Antibody recognition of an excisionase-family DNA-binding protein

The target was a DNA binding domain-containing protein of the excisionase family, from Pseudonocardiaceae.

Target sequence: MSDANTVIELTKYLYKVPEAMRLLSLGRSTFYEQMRAGRIKFVKQGNATLIPASAIRAYVALLEKEAEVHYDKTA

Starting antibody Fv, numbered sequentially along each chain: VH: QVQLQQSGAELVKPGASVKLSCKASGYTFTFYNMQWVKQRPGQGLEWIGEILPYYDTINYNQKFKGKATLTVDTSSSTAYMQLSSLTSEDSAVYYCANFIRGIAYWGQGTTLTVSS VL: DVVMTQTPLSLPVSLGDQASISCRSSQSDPEFDTRLFLHWYLQKPGQSPKLLIYKVSNRASGVPDRFSGSGSGTDFTLKISRVEAEDLGVYFCSQGGGTSVTFGGGTKLEIK

The predicted pose of the binder on its target:
Amino acid sequence: MSDANTVIELTKYLYKVPEAMRLLSLGRSTFYEQMRAGRIKFVKQGNATLIPASAIRAYVALLEKEAEVHYDKTA
Amino acid sequence: QVQLQQSGAELVKPGASVKLSCKASGYTFTFYNMQWVKQRPGQGLEWIGEILPYYDTINYNQKFKGKATLTVDTSSSTAYMQLSSLTSEDSAVYYCANFIRGIAYWGQGTTLTVSS
Amino acid sequence: DVVMTQTPLSLPVSLGDQASISCRSSQSDPEFDTRLFLHWYLQKPGQSPKLLIYKVSNRASGVPDRFSGSGSGTDFTLKISRVEAEDLGVYFCSQGGGTSVTFGGGTKLEIK
Repeated sequence: MSDANTVIELTKYLYKVPEAMRLLSLGRSTFYEQMRAGRIKFVKQGNATLIPASAIRAYVALLEKEAEVHYDKTA
Repeated sequence: QVQLQQSGAELVKPGASVKLSCKASGYTFTFYNMQWVKQRPGQGLEWIGEILPYYDTINYNQKFKGKATLTVDTSSSTAYMQLSSLTSEDSAVYYCANFIRGIAYWGQGTTLTVSS
Repeated sequence: DVVMTQTPLSLPVSLGDQASISCRSSQSDPEFDTRLFLHWYLQKPGQSPKLLIYKVSNRASGVPDRFSGSGSGTDFTLKISRVEAEDLGVYFCSQGGGTSVTFGGGTKLEIK
């Protein structure tokens, strides 16, 4: 089956930190920096830190917006 | 060439409110949080809270909830902190600060004096 | 609620001495790896704080190699191998959490 038209979708509502790191292609240090900065939103379930699918999508949108501003200033 | 320029010194009476400002330049204001820190004369540093303009999200030190209100104006790249119901305990130097890619940037500080 | 306990409160030295400053957190933030947000600052009289060491052991740009940071768990140390006059002032550690930041109480480095 060809993967040419396959869109990678977030199939879960909540992700553990290691899984969210893989989905965003971030190392541990950078991922925690983005959470501390508020750029990656998270919720608590007891002691567990969980990343909503909406937070993963919002972070990607933030990066796209940030790149548009930076690219326009350097281009 | 990140710069944080804070508003000038304030002398106010107990019970009043004051709004301190921090104008940012040299980076894209919207995408990085701004922190606020209190330092009383001869004392250590107290973290007040932070605001991220992109989401308009705020974290407060519990001690400062009800005392401090953080806002931003992204069109002017300016962060604000309002302090309410002022007492002599609020007399301090207040800093805005951020931490961007391994570099800490601090404003010059604003001295607030609350005096009868 | 994390408390940062910094010792000593005052550290008198002679120029050329080694100095050591300790910072202990009451517990790790259960959300975050506290080592990633353990920083050291120097504040000279009349100035804003300036970053010396970030992430436990990384020197900020322009900081001389006589400054070093170390530690793990809840215990962290700043060392100055040979104190110079420009090193005098108040040192603060800080620890970041998921939704908060906490400073140590400060250590005044001063001449005997």

All structures and outcomes described here were predicted by computation, and none was tested by experiment.

(1) The first candidate combined heavy Y55F, heavy N59T and light F32Y, and it appeared in the model to impair binding severely. In the starting design, heavy Y55 in CDR-H2 lay against target R39, K41, A58 and L62 and hydrogen-bonded to the A58 backbone. Light F32 contacted target Y32, M35 and F42, while heavy N59 only grazed target R36. The candidate could not be placed reliably on the target. Losing the heavy Y55 hydroxyl may have mattered, but no single mutation could be blamed.

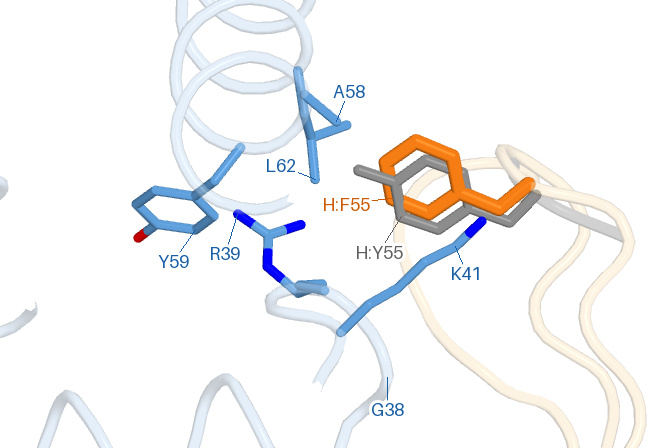
Heavy Y55F near target R39, K41, A58 and L62, with the old side chain gray, the new one orange and target residues blue. The close-ups each come from a single predicted structure, whose polar contacts are dashed; the text goes by what most predictions agree on, which may be fewer bonds.

(2) Predicted affinity for the heavy E50Y variant went down sharply. The glutamate, in CDR-H2, had formed a salt bridge with target R36, whereas the neutral tyrosine merely brushed R36, A37 and G38. New hydrogen bonds appeared elsewhere, but the light G97 backbone lost its bond to target R36, and light D33 its salt bridge with target R28. The result suggested that R36 needed a carboxylate partner here.

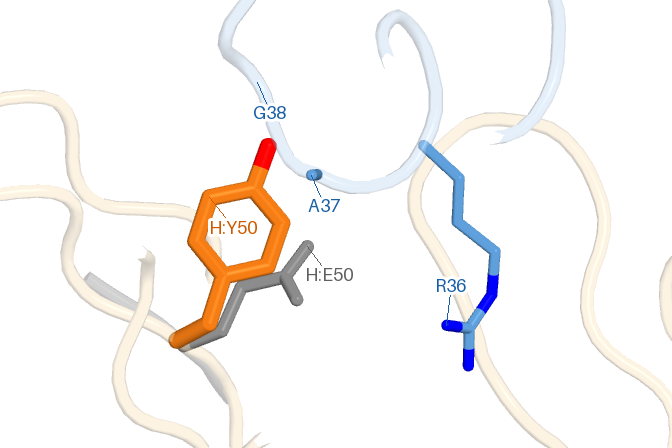
Heavy E50Y beside target R36, A37 and G38.

(3) The light G97S variant's computed affinity for the target increased, and it became the baseline. This CDR-L3 residue bonded to target R36 through its backbone both before and after. Elsewhere, heavy Y54 gained contact with target K65, and light F32 lost contact with target F42. The contacts did not clearly explain the gain, although serine, being less flexible than glycine, may have steadied the loop.

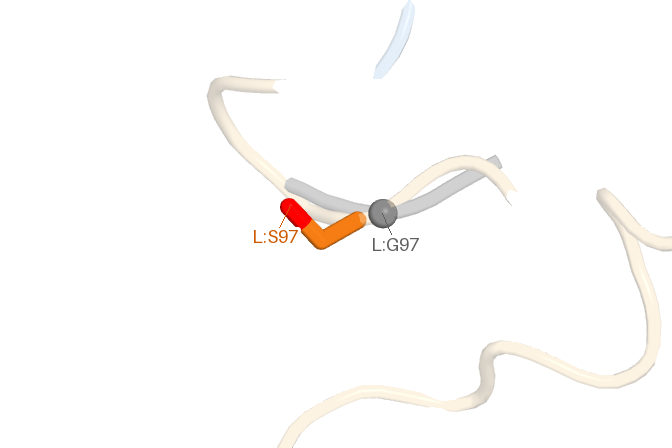
Light G97S, with no target residue near enough to be drawn.

(4) The predicted effect of heavy N33L, heavy L52F and light G98L on binding was favorable, and all three joined light G97S in the baseline. Heavy L33 in CDR-H1 reached target R36 as well as A37, and heavy F52 in CDR-H2 added target L62 to G38 and R39. Light L98 in CDR-L3 settled against target Y32, M35 and F42, where glycine had made little contact. Light E31 also shifted, trading contacts along target N47 to T49 for a backbone hydrogen bond to R28 and a salt bridge with K44. Greater burial of nonpolar surface was a plausible cause, though each mutation's share was unknown.

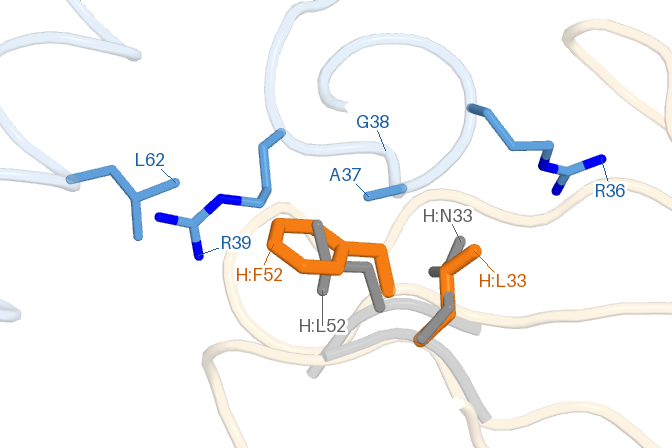
Heavy L52F and N33L with target R36, A37, G38, R39 and L62.

(5) Against the target, light F37Y made for an essentially unchanged binder in the prediction, and the baseline was kept. The CDR-L1 phenylalanine had touched target Y32, E33 and R36, of which tyrosine retained only R36. New contacts from light F32 to target R36 and from light L36 to target E33 may have compensated.

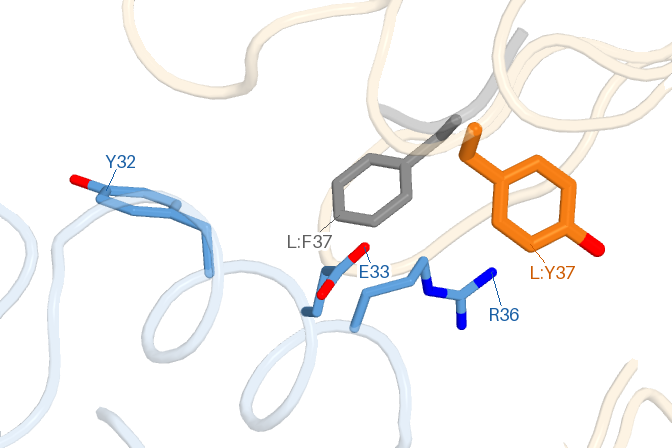
Light F37Y next to target Y32, E33 and R36.

(6) Heavy F31L, heavy E50V and light T99V were modeled together, and they appeared to impair binding greatly. Heavy F31 in CDR-H1 had rested on target helix residues L62, K65, E66 and V69, with its backbone bonded to target R39. Leucine kept only the E66 contact. Heavy V50 gave up the salt bridge with target R36, while light V99 still touched target F42. Either heavy-chain loss could have accounted for the decline.

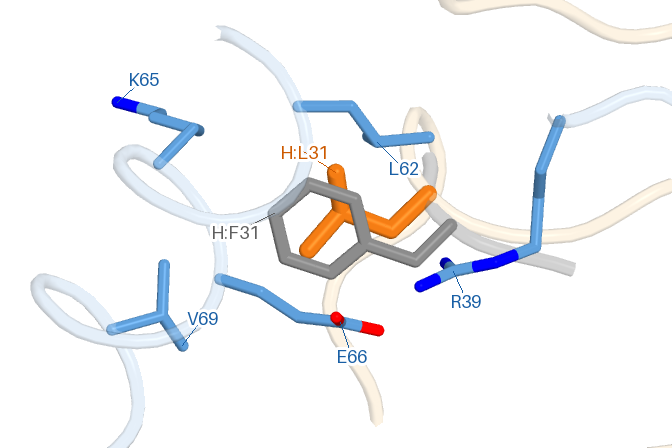
Heavy F31L with target R39, L62, K65, E66 and V69.

(7) Predicted affinity for the light E31D variant stayed about the same, and the mutation was not carried forward. The shorter acid in CDR-L1 preserved the salt bridge with target K44, and its backbone still bonded to target R28 and Y32. Only the hydrogen bond to target T49 was lost, which implied that this bond contributed little.

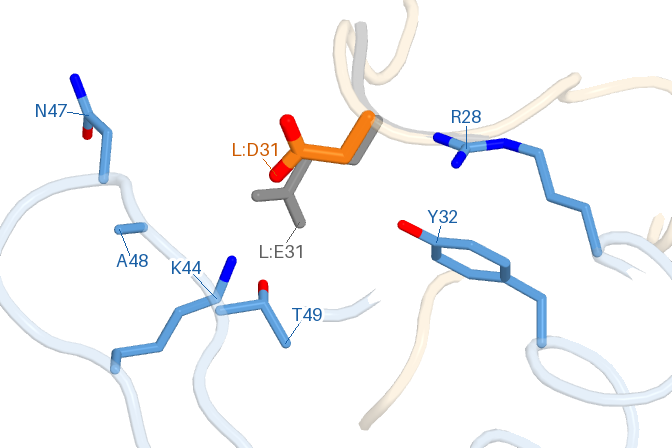
Light E31D among target R28, Y32, K44 and T49.

(8) For the candidate carrying heavy L33Y, E50Q and Y55M, computed affinity decreased steeply. Heavy Y33 added contact with target G38, but heavy Q50 offered target R36 a neutral hydrogen bond in place of a salt bridge. Heavy M55 stayed against target K41 and A58, losing the tyrosine's packing with G38 and R39 and its bonds to the R39 and A58 backbones. The missing charge and hydroxyl were both likely causes.

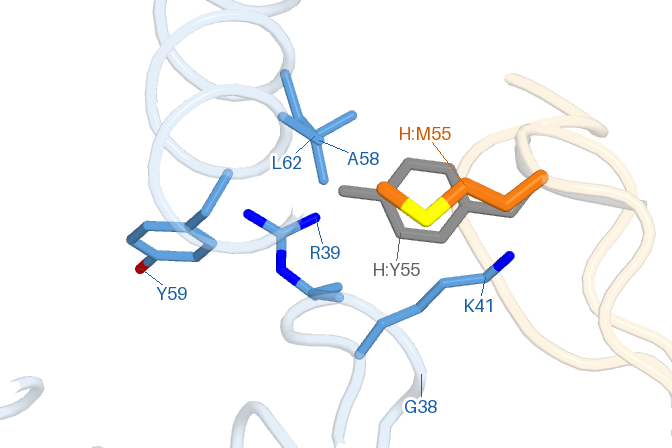
Heavy Y55M near target G38, R39, K41 and A58.

(9) The modeled effect of light L36Y, S100W and V101E on binding was detrimental. Light Y36 in CDR-L1 extended beyond target S29 to R28 and Y32, and light E101 in CDR-L3 formed a new salt bridge with target R36. However, light W100 lacked the backbone hydrogen bond that serine had made to that arginine, and heavy Y55 came away from target G38 and R39. The new contacts apparently did not repay the disturbance of established ones.

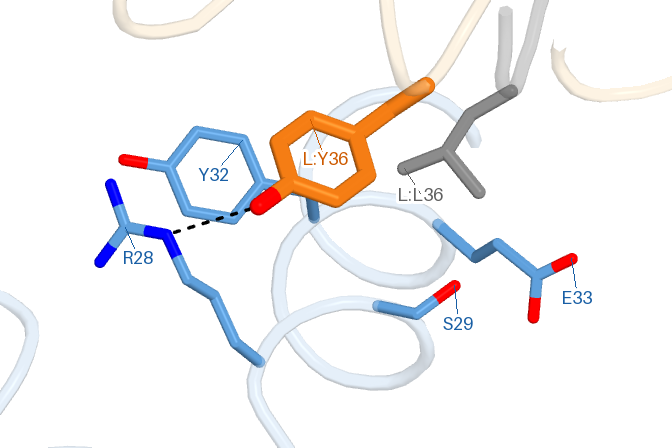
Light L36Y beside target R28, S29, Y32 and E33.

(10) Light F32W made for a binder of about the same predicted strength, so the baseline stood. Both rings at this CDR-L1 position leaned on target Y32. The larger indole found no additional partner, which suggested that there was room for extra bulk but little to gain from it.

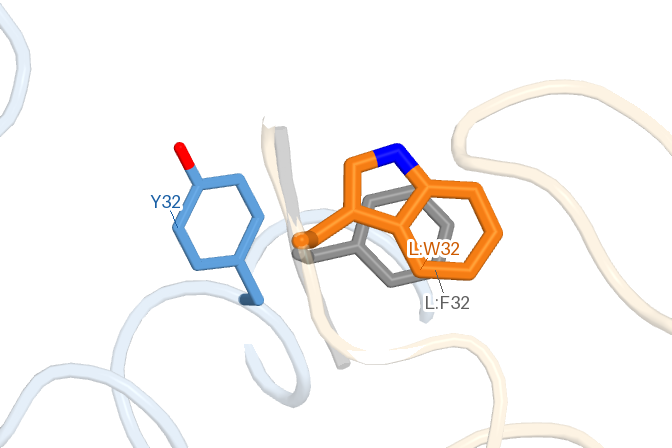
Light F32W against target Y32.

(11) The next candidate carried heavy Y54M, light E31T and light F37E, and in the model it appeared to weaken binding. Heavy M54 in CDR-H2 kept contact with target L62 but lost K65. Light T31 scarcely reached target Y32, having shed the glutamate's hydrogen bonds and its salt bridge with target K44. Light E37 retained only target R36. Because tyrosine there had lost the same contacts without penalty, the cause more probably lay in the other mutations or in placing an acid near target E33.

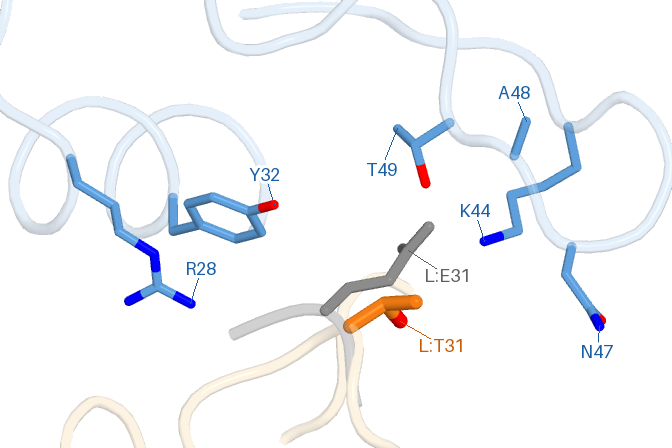
Light E31T with target R28, Y32, K44 and T49.

(12) Predicted affinity for the heavy Y32R variant stayed roughly level, and the baseline was retained. The CDR-H1 tyrosine had hardly contacted target E66, whereas arginine formed a salt bridge with it. The new positive charge also lay close to target R39, and heavy F31 lost contact with target V69. These costs may have canceled the benefit of the ion pair.

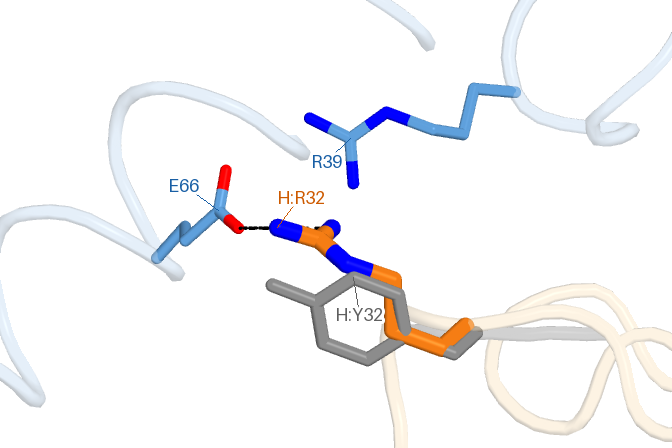
Heavy Y32R near target R39 and E66.

(13) With heavy F31I, light L36N and light F37M, computed affinity for the target decreased. Heavy I31 preserved the backbone bond to target R39 and the packing with L62 and E66, but no longer reached K65 or V69. Light N36 made only glancing contact with target S29, and light M37 lost target Y32 while keeping E33 and R36. Packing thinned at all three sites, so the loss may have been cumulative.

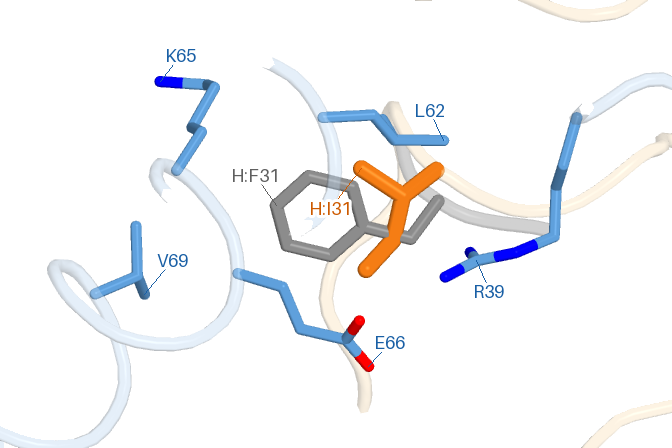
Heavy F31I alongside target R39, L62, K65, E66 and V69.

(14) The predicted effect of heavy L33N, heavy F52L and light L98P on binding was unfavorable. The heavy mutations restored the starting residues: N33 exchanged packing with target R36 and A37 for a hydrogen bond to the A37 backbone, and heavy L52 fell short of target L62. Light P98 kept only target F42, and light E31 lost its links to target R28 and K44. This near reversal of candidate 4 supported the value of the larger nonpolar residues as a group.

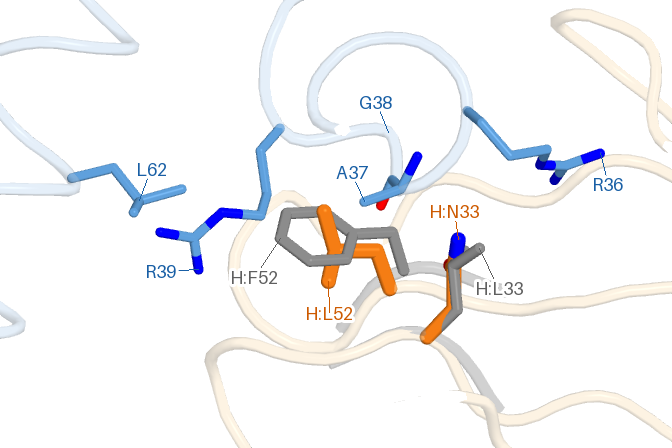
Heavy F52L and L33N with target R36, A37, G38, R39 and L62.

(15) Heavy F31Y, heavy F52W and light E31D made for a far worse binder in the prediction. Heavy Y31 lost target K65 and V69 and the backbone bond to R39. Heavy W52 touched target K41 instead of L62, and neighboring heavy Y55 lost its hold on target G38 and R39. Light D31 kept its contacts and had been neutral alone, so one or both enlarged heavy-chain aromatics probably spoiled the fit.

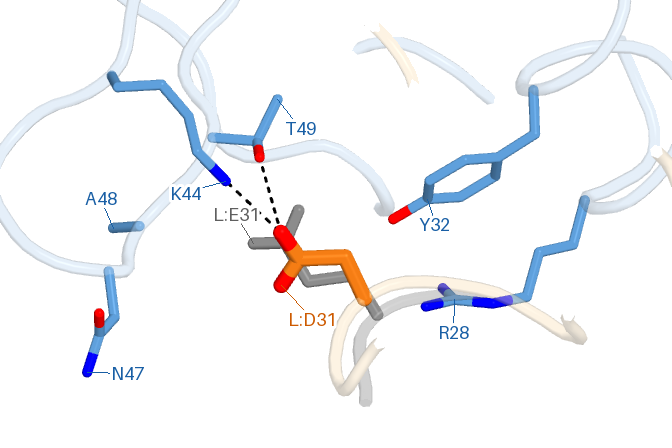
Light E31D near target R28, Y32, K44 and T49.

The best design overall was candidate 4, which carried heavy N33L and L52F with light G97S and G98L. Its interface was modeled with confidence, and it was predicted to bind far better than the starting antibody.

Final sequence: VH: QVQLQQSGAELVKPGASVKLSCKASGYTFTFYLMQWVKQRPGQGLEWIGEIFPYYDTINYNQKFKGKATLTVDTSSSTAYMQLSSLTSEDSAVYYCANFIRGIAYWGQGTTLTVSS VL: DVVMTQTPLSLPVSLGDQASISCRSSQSDPEFDTRLFLHWYLQKPGQSPKLLIYKVSNRASGVPDRFSGSGSGTDFTLKISRVEAEDLGVYFCSQGSLTSVTFGGGTKLEIK

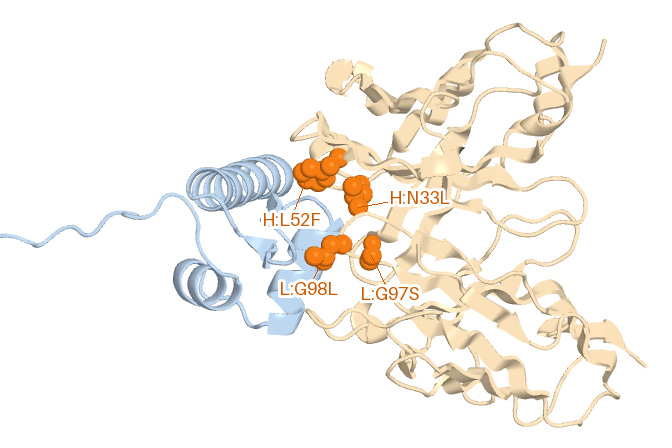
The whole final complex, with the target pale blue, the binder pale orange and the side chains that differ from the start as orange spheres.

The predictions favored a binder that held target R36 with a glutamate at heavy 50 and with backbone hydrogen bonds from light S97 and S100, serine being preferred to glycine at light 97. Around this polar center they favored a set of nonpolar side chains: leucine at heavy 33 against target R36 and A37, phenylalanine at heavy 52 reaching target L62, and leucine at light 98 over target Y32, M35 and F42. Combined mutations gave less direct support for phenylalanine at heavy 31 along the target helix, tyrosine at heavy 55 bonding to the target backbone, and an acid of either length at light 31 facing target K44.

Aromatic exchanges at light 32 and 37 were tolerated without predicted gain. The clearest change to avoid was replacing heavy E50, since every candidate that did so was predicted to bind far worse. The predictions also cautioned against resizing heavy F31 or F52, removing the heavy Y55 hydroxyl, and adding bulk and charge together at light 100 and 101.